# A minibinder for a polyketide cyclase, swap by swap

Our target is a polyketide cyclase from Hyphomicrobiales.

Target sequence: MSQRIIETTIEIAAPVETVWRALVDFPSYPQWSRFILSIDGEARRGAPLAVRLDDGGGGVMLMRPRIVAFDEAVELRWRGVVGARFLFTGEHSFRLEPLSETVTRFAQKEAFGGMLVPLFWKRLDTHTRRAFHSFNSALRERAEALAPAG

Starting binder: SKIEEKLFKELDELIEKAKKGKNKKKVARKAVGVIKKAIEEGVDEKKLLKKIKDLIRALVKGHERKPDFEEMLKKGTLFTLMMAVAQAIDVLN

Every structure here is a model and every effect on binding a prediction, so nothing has been measured.

## Helix 5 and the loop leading into it

We begin with L78F, in the binder's fifth helix, and it is predicted to impair binding severely. Leucine rests against the target's F120, and so does phenylalanine. The rigid ring may fit less comfortably, though the contacts alone don't explain the drop. The starting design remains our template, the best design so far, on which each step builds.

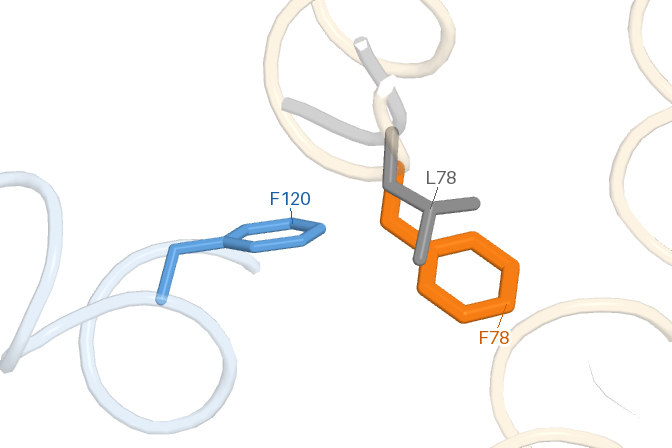
L78F beside the target's F120, with the old side chain in gray, the new one in orange and the target in blue. Only one of the repeated predictions is pictured each time, with dashes for its possible hydrogen bonds; the text counts only contacts that most of the models share.

Farther along that helix comes Q87N, which the calculation favors. Both amides hydrogen-bond to the backbone of L62, on a target strand, but asparagine, one carbon shorter, also packs against that residue. Elsewhere, the binder's E71 gains a salt bridge to the target's R52 and a contact with V60, and binder T77 meets target G58, while binder R29 leaves target F86. Perhaps the shorter link lets this side of the binder settle closer. N87 enters the template.

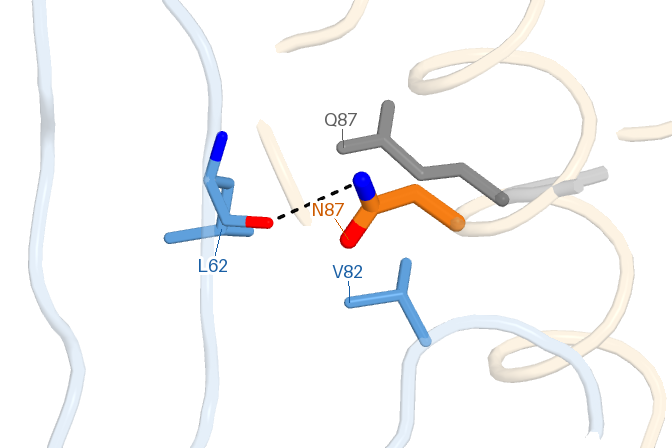
Q87N with the target's L62 and V82.

Next we have two swaps in helix 5, F79V+N87L, and together they are strongly disfavored. In the template, F79 sits among the target's M61, F88, F120, R123 and L124. The variant can't be placed reliably on the target, so we can only reason from chemistry: valine would fill much less of that space, and leucine has no amide for the bond to target L62. We can't say which matters more, and neither is kept.

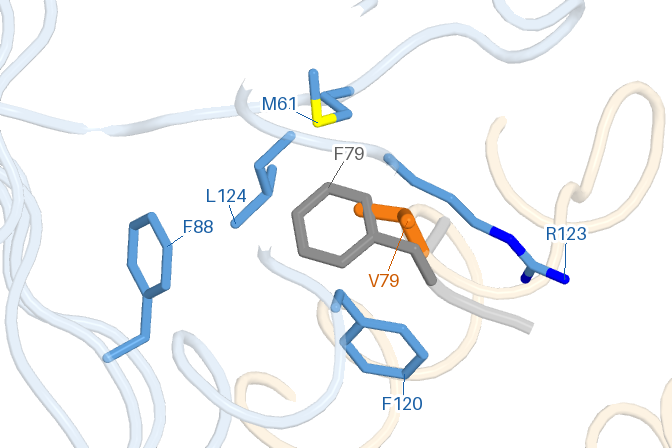
F79V among the target's M61, F88, F120, R123 and L124.

Now take T77P, in the loop just before helix 5. It is predicted to impair binding greatly. Proline touches the target's G58 as threonine does, and although binder T80 loses target M61, other contacts appear, such as binder M72 with target L62. That exchange hardly explains the result. Proline restricts the backbone and has no hydrogen-bond donor, either of which might be costly here. T77 stays.

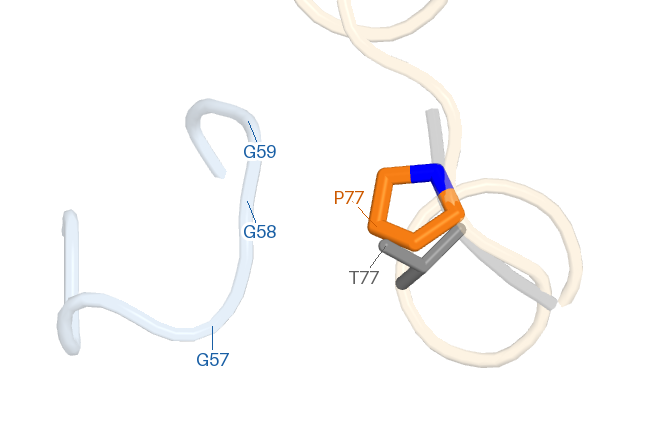
T77P next to the target's G57, G58 and G59.

## Around helix 4

E71W+K75Y puts aromatic rings into helix 4 and the loop after it, and the calculation strongly disfavors the pair. The template's E71 pairs with the target's R52 and lies against V60, while binder K75 only grazes target G58 and G59. No dependable model of the new complex emerges. Tryptophan can't form the salt bridge, and two large rings may be hard to accommodate, but their effects aren't separated. We keep the template.

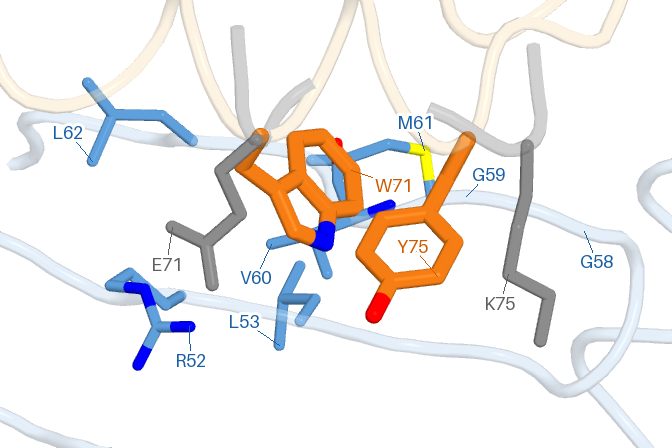
E71W+K75Y, superimposed on the earlier design's pose, near target residues including R52, G58, G59 and V60.

The next step, P67I in helix 4, is predicted to impair binding. Proline lies against the target's L62, whereas isoleucine finds no lasting partner. Notice how the losses spread: binder E71 parts from target R52 and V60, and binder V32 from target M115. Proline may help position this helix, which simply being hydrophobic wouldn't achieve. P67 is retained.

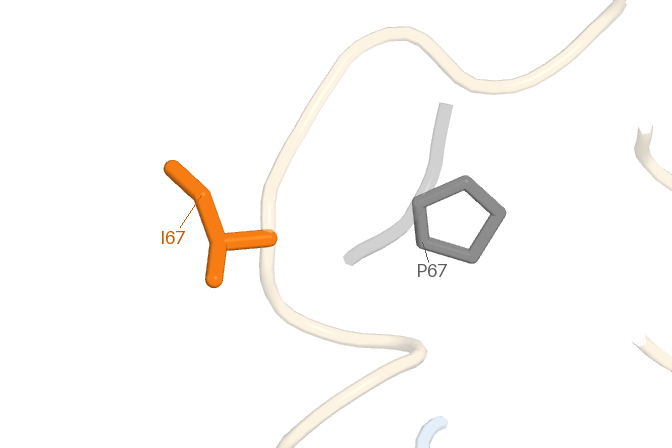
P67I, with the old binder superimposed on the new pose and no target residue near enough to draw.

## Along the face of helix 5

What about D90Y, near the far end of helix 5? The calculation disfavors it heavily. Aspartate hydrogen-bonds to the backbone of G83 in a target loop, and tyrosine merely leans on that glycine. Contacts with the target's G58, V60 and M61 disappear too. Exposed backbone offers polar groups, so a short hydrogen-bonding partner probably suits it better than a bulky ring. D90 stays.

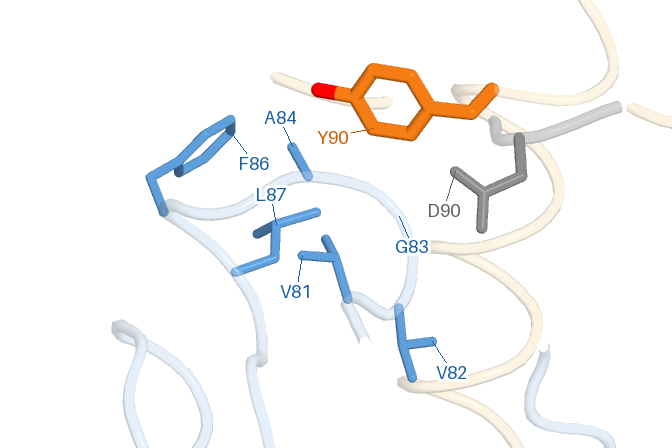
D90Y beside the target's G83 and nearby residues, including V82, F86 and L87.

With L78M+M82G, both in helix 5, binding is predicted to be badly impaired. The template's L78 touches the target's F120, and its M82 spans target L116 and F120. Where the variant would sit is uncertain. Glycine removes a hydrophobic side chain and tends to destabilize helices, making it a plausible cause, but L78M could contribute too. Both are dropped.

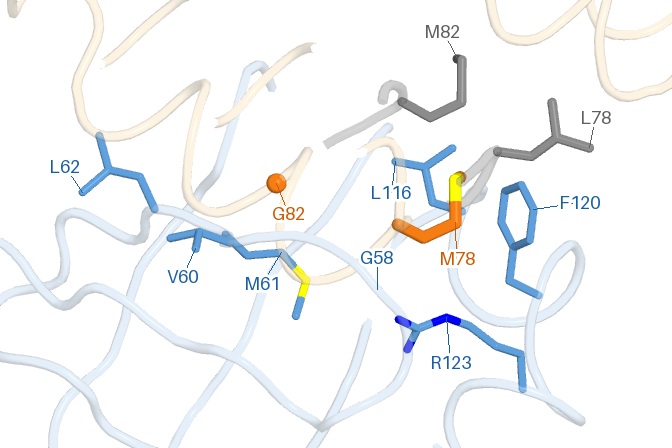
L78M+M82G, superimposed on the earlier design's pose, with target residues including L116, F120 and R123.

We return to position 79 with F79L, which is disfavored by the calculation. Leucine still reaches the target's M61, F120, R123 and L124, but misses F88. Elsewhere the binder loses contacts with target M115, while gains include a hydrogen bond from its T80 to target D55. The likely lesson is that phenylalanine fills this hydrophobic site more completely, and the template keeps it.

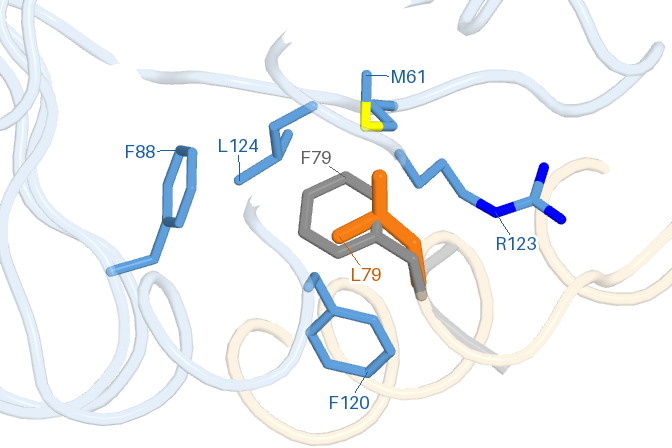
F79L surrounded by the target's M61, F88, F120, R123 and L124.

N23G+A86L changes a loop and helix 5 together, and it is predicted to improve binding. Position 23 has no stable contact with the target before or after. At 86, alanine touches the target's V82 and makes a backbone hydrogen bond with G83. Leucine trades that bond for packing across V82, G83 and L116. The binder's V32 and K36 also pick up target L116, although a few contacts go, including binder L78 with target F120. Better hydrophobic filling is an appealing explanation, but the glycine could help the fold, so neither swap gets sole credit. Both join the template.

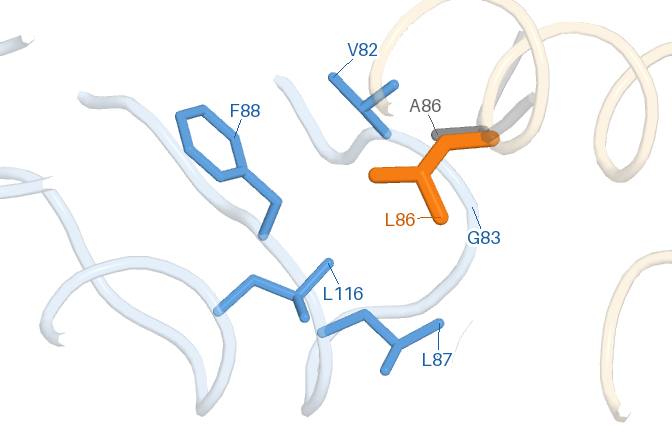
A86L with the target's V82, G83, L87, F88 and L116.

## Around the target's L116

Over on helix 2, K36E is predicted to impair binding sharply. Lysine lies along the target's M115, L116 and L119, while glutamate reaches only the latter two. All three are hydrophobic, so lysine's long carbon chain may be the useful part. The swap also reverses the charge, and we can't untangle those effects. K36 remains.

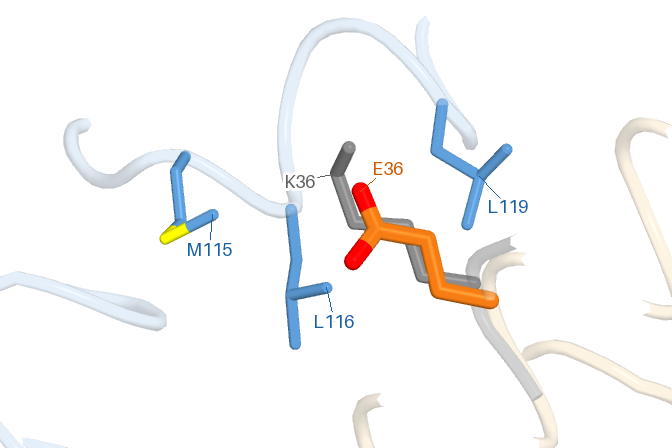
K36E alongside the target's M115, L116 and L119.

Then comes L86Y in helix 5, and the calculation strongly disfavors it. Leucine nestles among the target's V82, G83 and L116, but with tyrosine there is no trustworthy arrangement to inspect. A site that accepts leucine may lack room for a rigid ring, or a partner for its hydroxyl. We stay with L86.

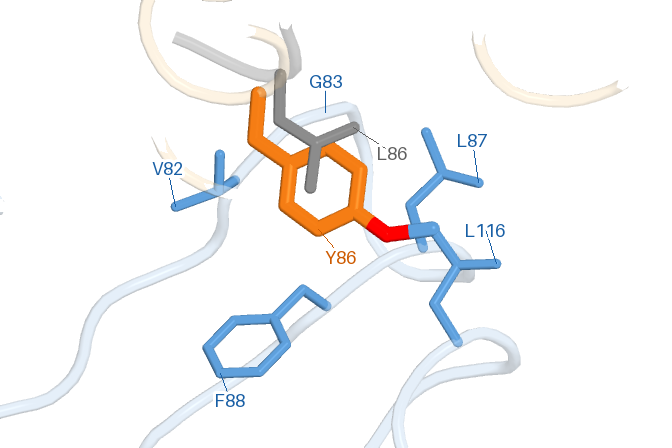
L86Y with the target's V82, G83, L87, F88 and L116.

## Polar edges and the packing between them

Back in the loop before helix 5, T77N is favored by the calculation. In this template, threonine only brushes the target's G57 and G58. Asparagine makes a hydrogen bond to target D55, and the binder's D68 and M72 both come to rest on target L62. The amide seems to turn a glancing contact into a specific one, through a bond that proline could not have donated. We carry N77 forward.

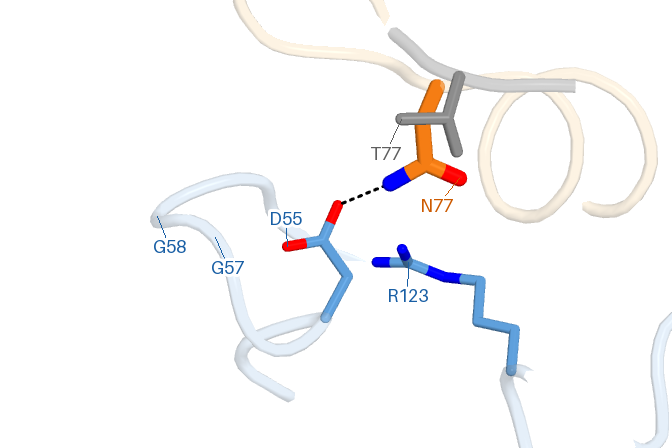
T77N near the target's D55, G57, G58 and R123.

E40D, on helix 2, is predicted to leave binding essentially unchanged. Either acid just skims the target's L119, so shortening the side chain probably has little to disturb. The template keeps E40.

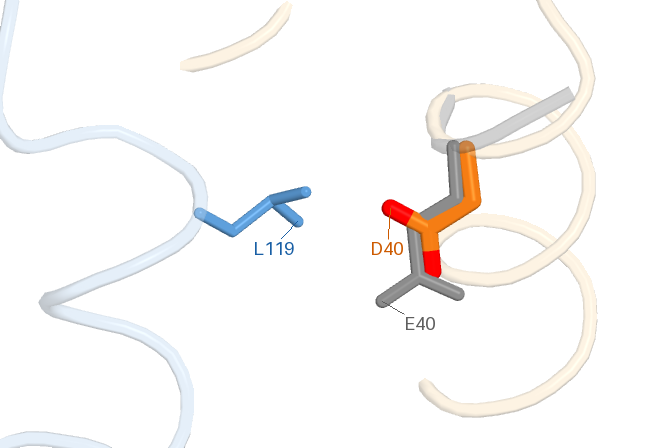
E40D beside the target's L119.

Now consider E71T in helix 4, which is predicted to impair binding. Glutamate has its salt bridge to the target's R52 and its contact with V60, and the short, neutral threonine keeps neither. The binder's D68 pairs with R52 instead, but apparently that doesn't make up the loss. E71 stays.

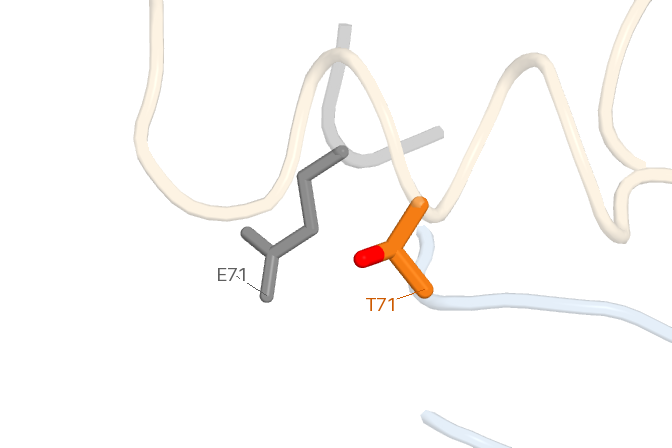
E71T, with the old binder superimposed on the new pose and no target residue within drawing range.

M82V+L86I changes two hydrophobic residues in helix 5, and the calculation disfavors it. At 82, valine keeps the target's F120 but loses L116. At 86, isoleucine keeps target V82 and L116 and exchanges G83 for F88. The binder's L78 and M83 even gain contacts, with target F120 and M63 respectively. Both new side chains branch next to the backbone, which helices tolerate less well, so shape or lost reach may be responsible. We can't assign the effect to one swap, and neither is kept.

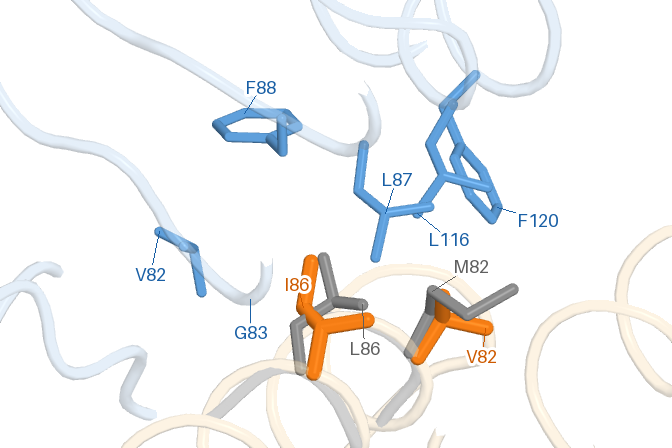
M82V+L86I with the target's V82, G83, L87, F88, L116 and F120.

For E40Q on helix 2, the calculation shows no real preference. Glutamine, like glutamate, hardly meets the target's L119, suggesting that the charge here matters little. The template stands.

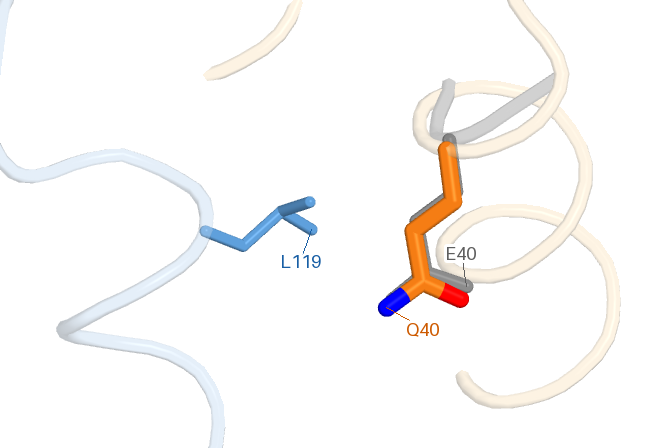
E40Q beside the target's L119.

## The interface as a whole

The best design carries N23G+T77N+A86L+Q87N. Together these swaps are predicted to improve binding greatly over the start, and the interface is modeled with confidence.

Final binder: SKIEEKLFKELDELIEKAKKGKGKKKVARKAVGVIKKAIEEGVDEKKLLKKIKDLIRALVKGHERKPDFEEMLKKGNLFTLMMAVLNAIDVLN

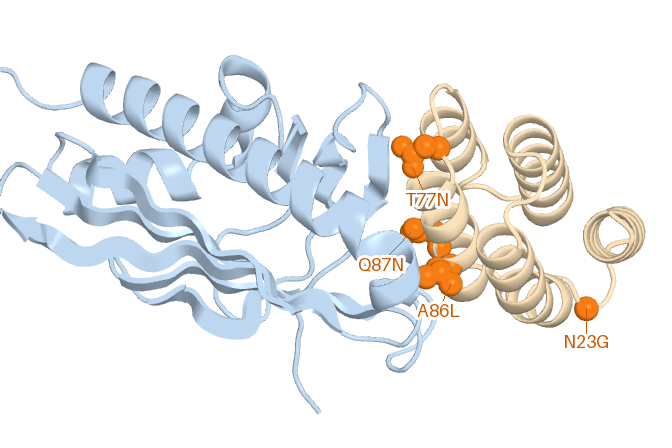
The final complex, with the target pale blue, the binder pale orange and the side chains that differ from the start as orange spheres.

So what does this target want? At the center, the predictions favor well-fitted hydrophobic side chains on helix 5. Binder position 79 does best with phenylalanine, which reaches the target's F88 as well as F120. The favored designs have methionine at 82 and leucine at 86, both against target L116, though much of that evidence comes from paired swaps. Binder M83, V32 and I39 add packing but were never varied. On helix 2, lysine at 36 is preferred to glutamate along the target's M115, L116 and L119.

Around that center, the predictions favor specific polar partners on the binder: asparagine at 87 for the backbone of target L62, aspartate at 90 for the backbone of target G83, asparagine at 77 for target D55, and glutamate at 71 for target R52. Proline is preferred to isoleucine at 67, while position 40 accepts either acid or glutamine.

The calculations argue against aromatic rings at binder positions 78, 86 and 90, proline at 77, and a smaller side chain at 79. Overall, they favor a binder that fills the hydrophobic surface without excess bulk and keeps the hydrogen bonds and salt bridge at its edges.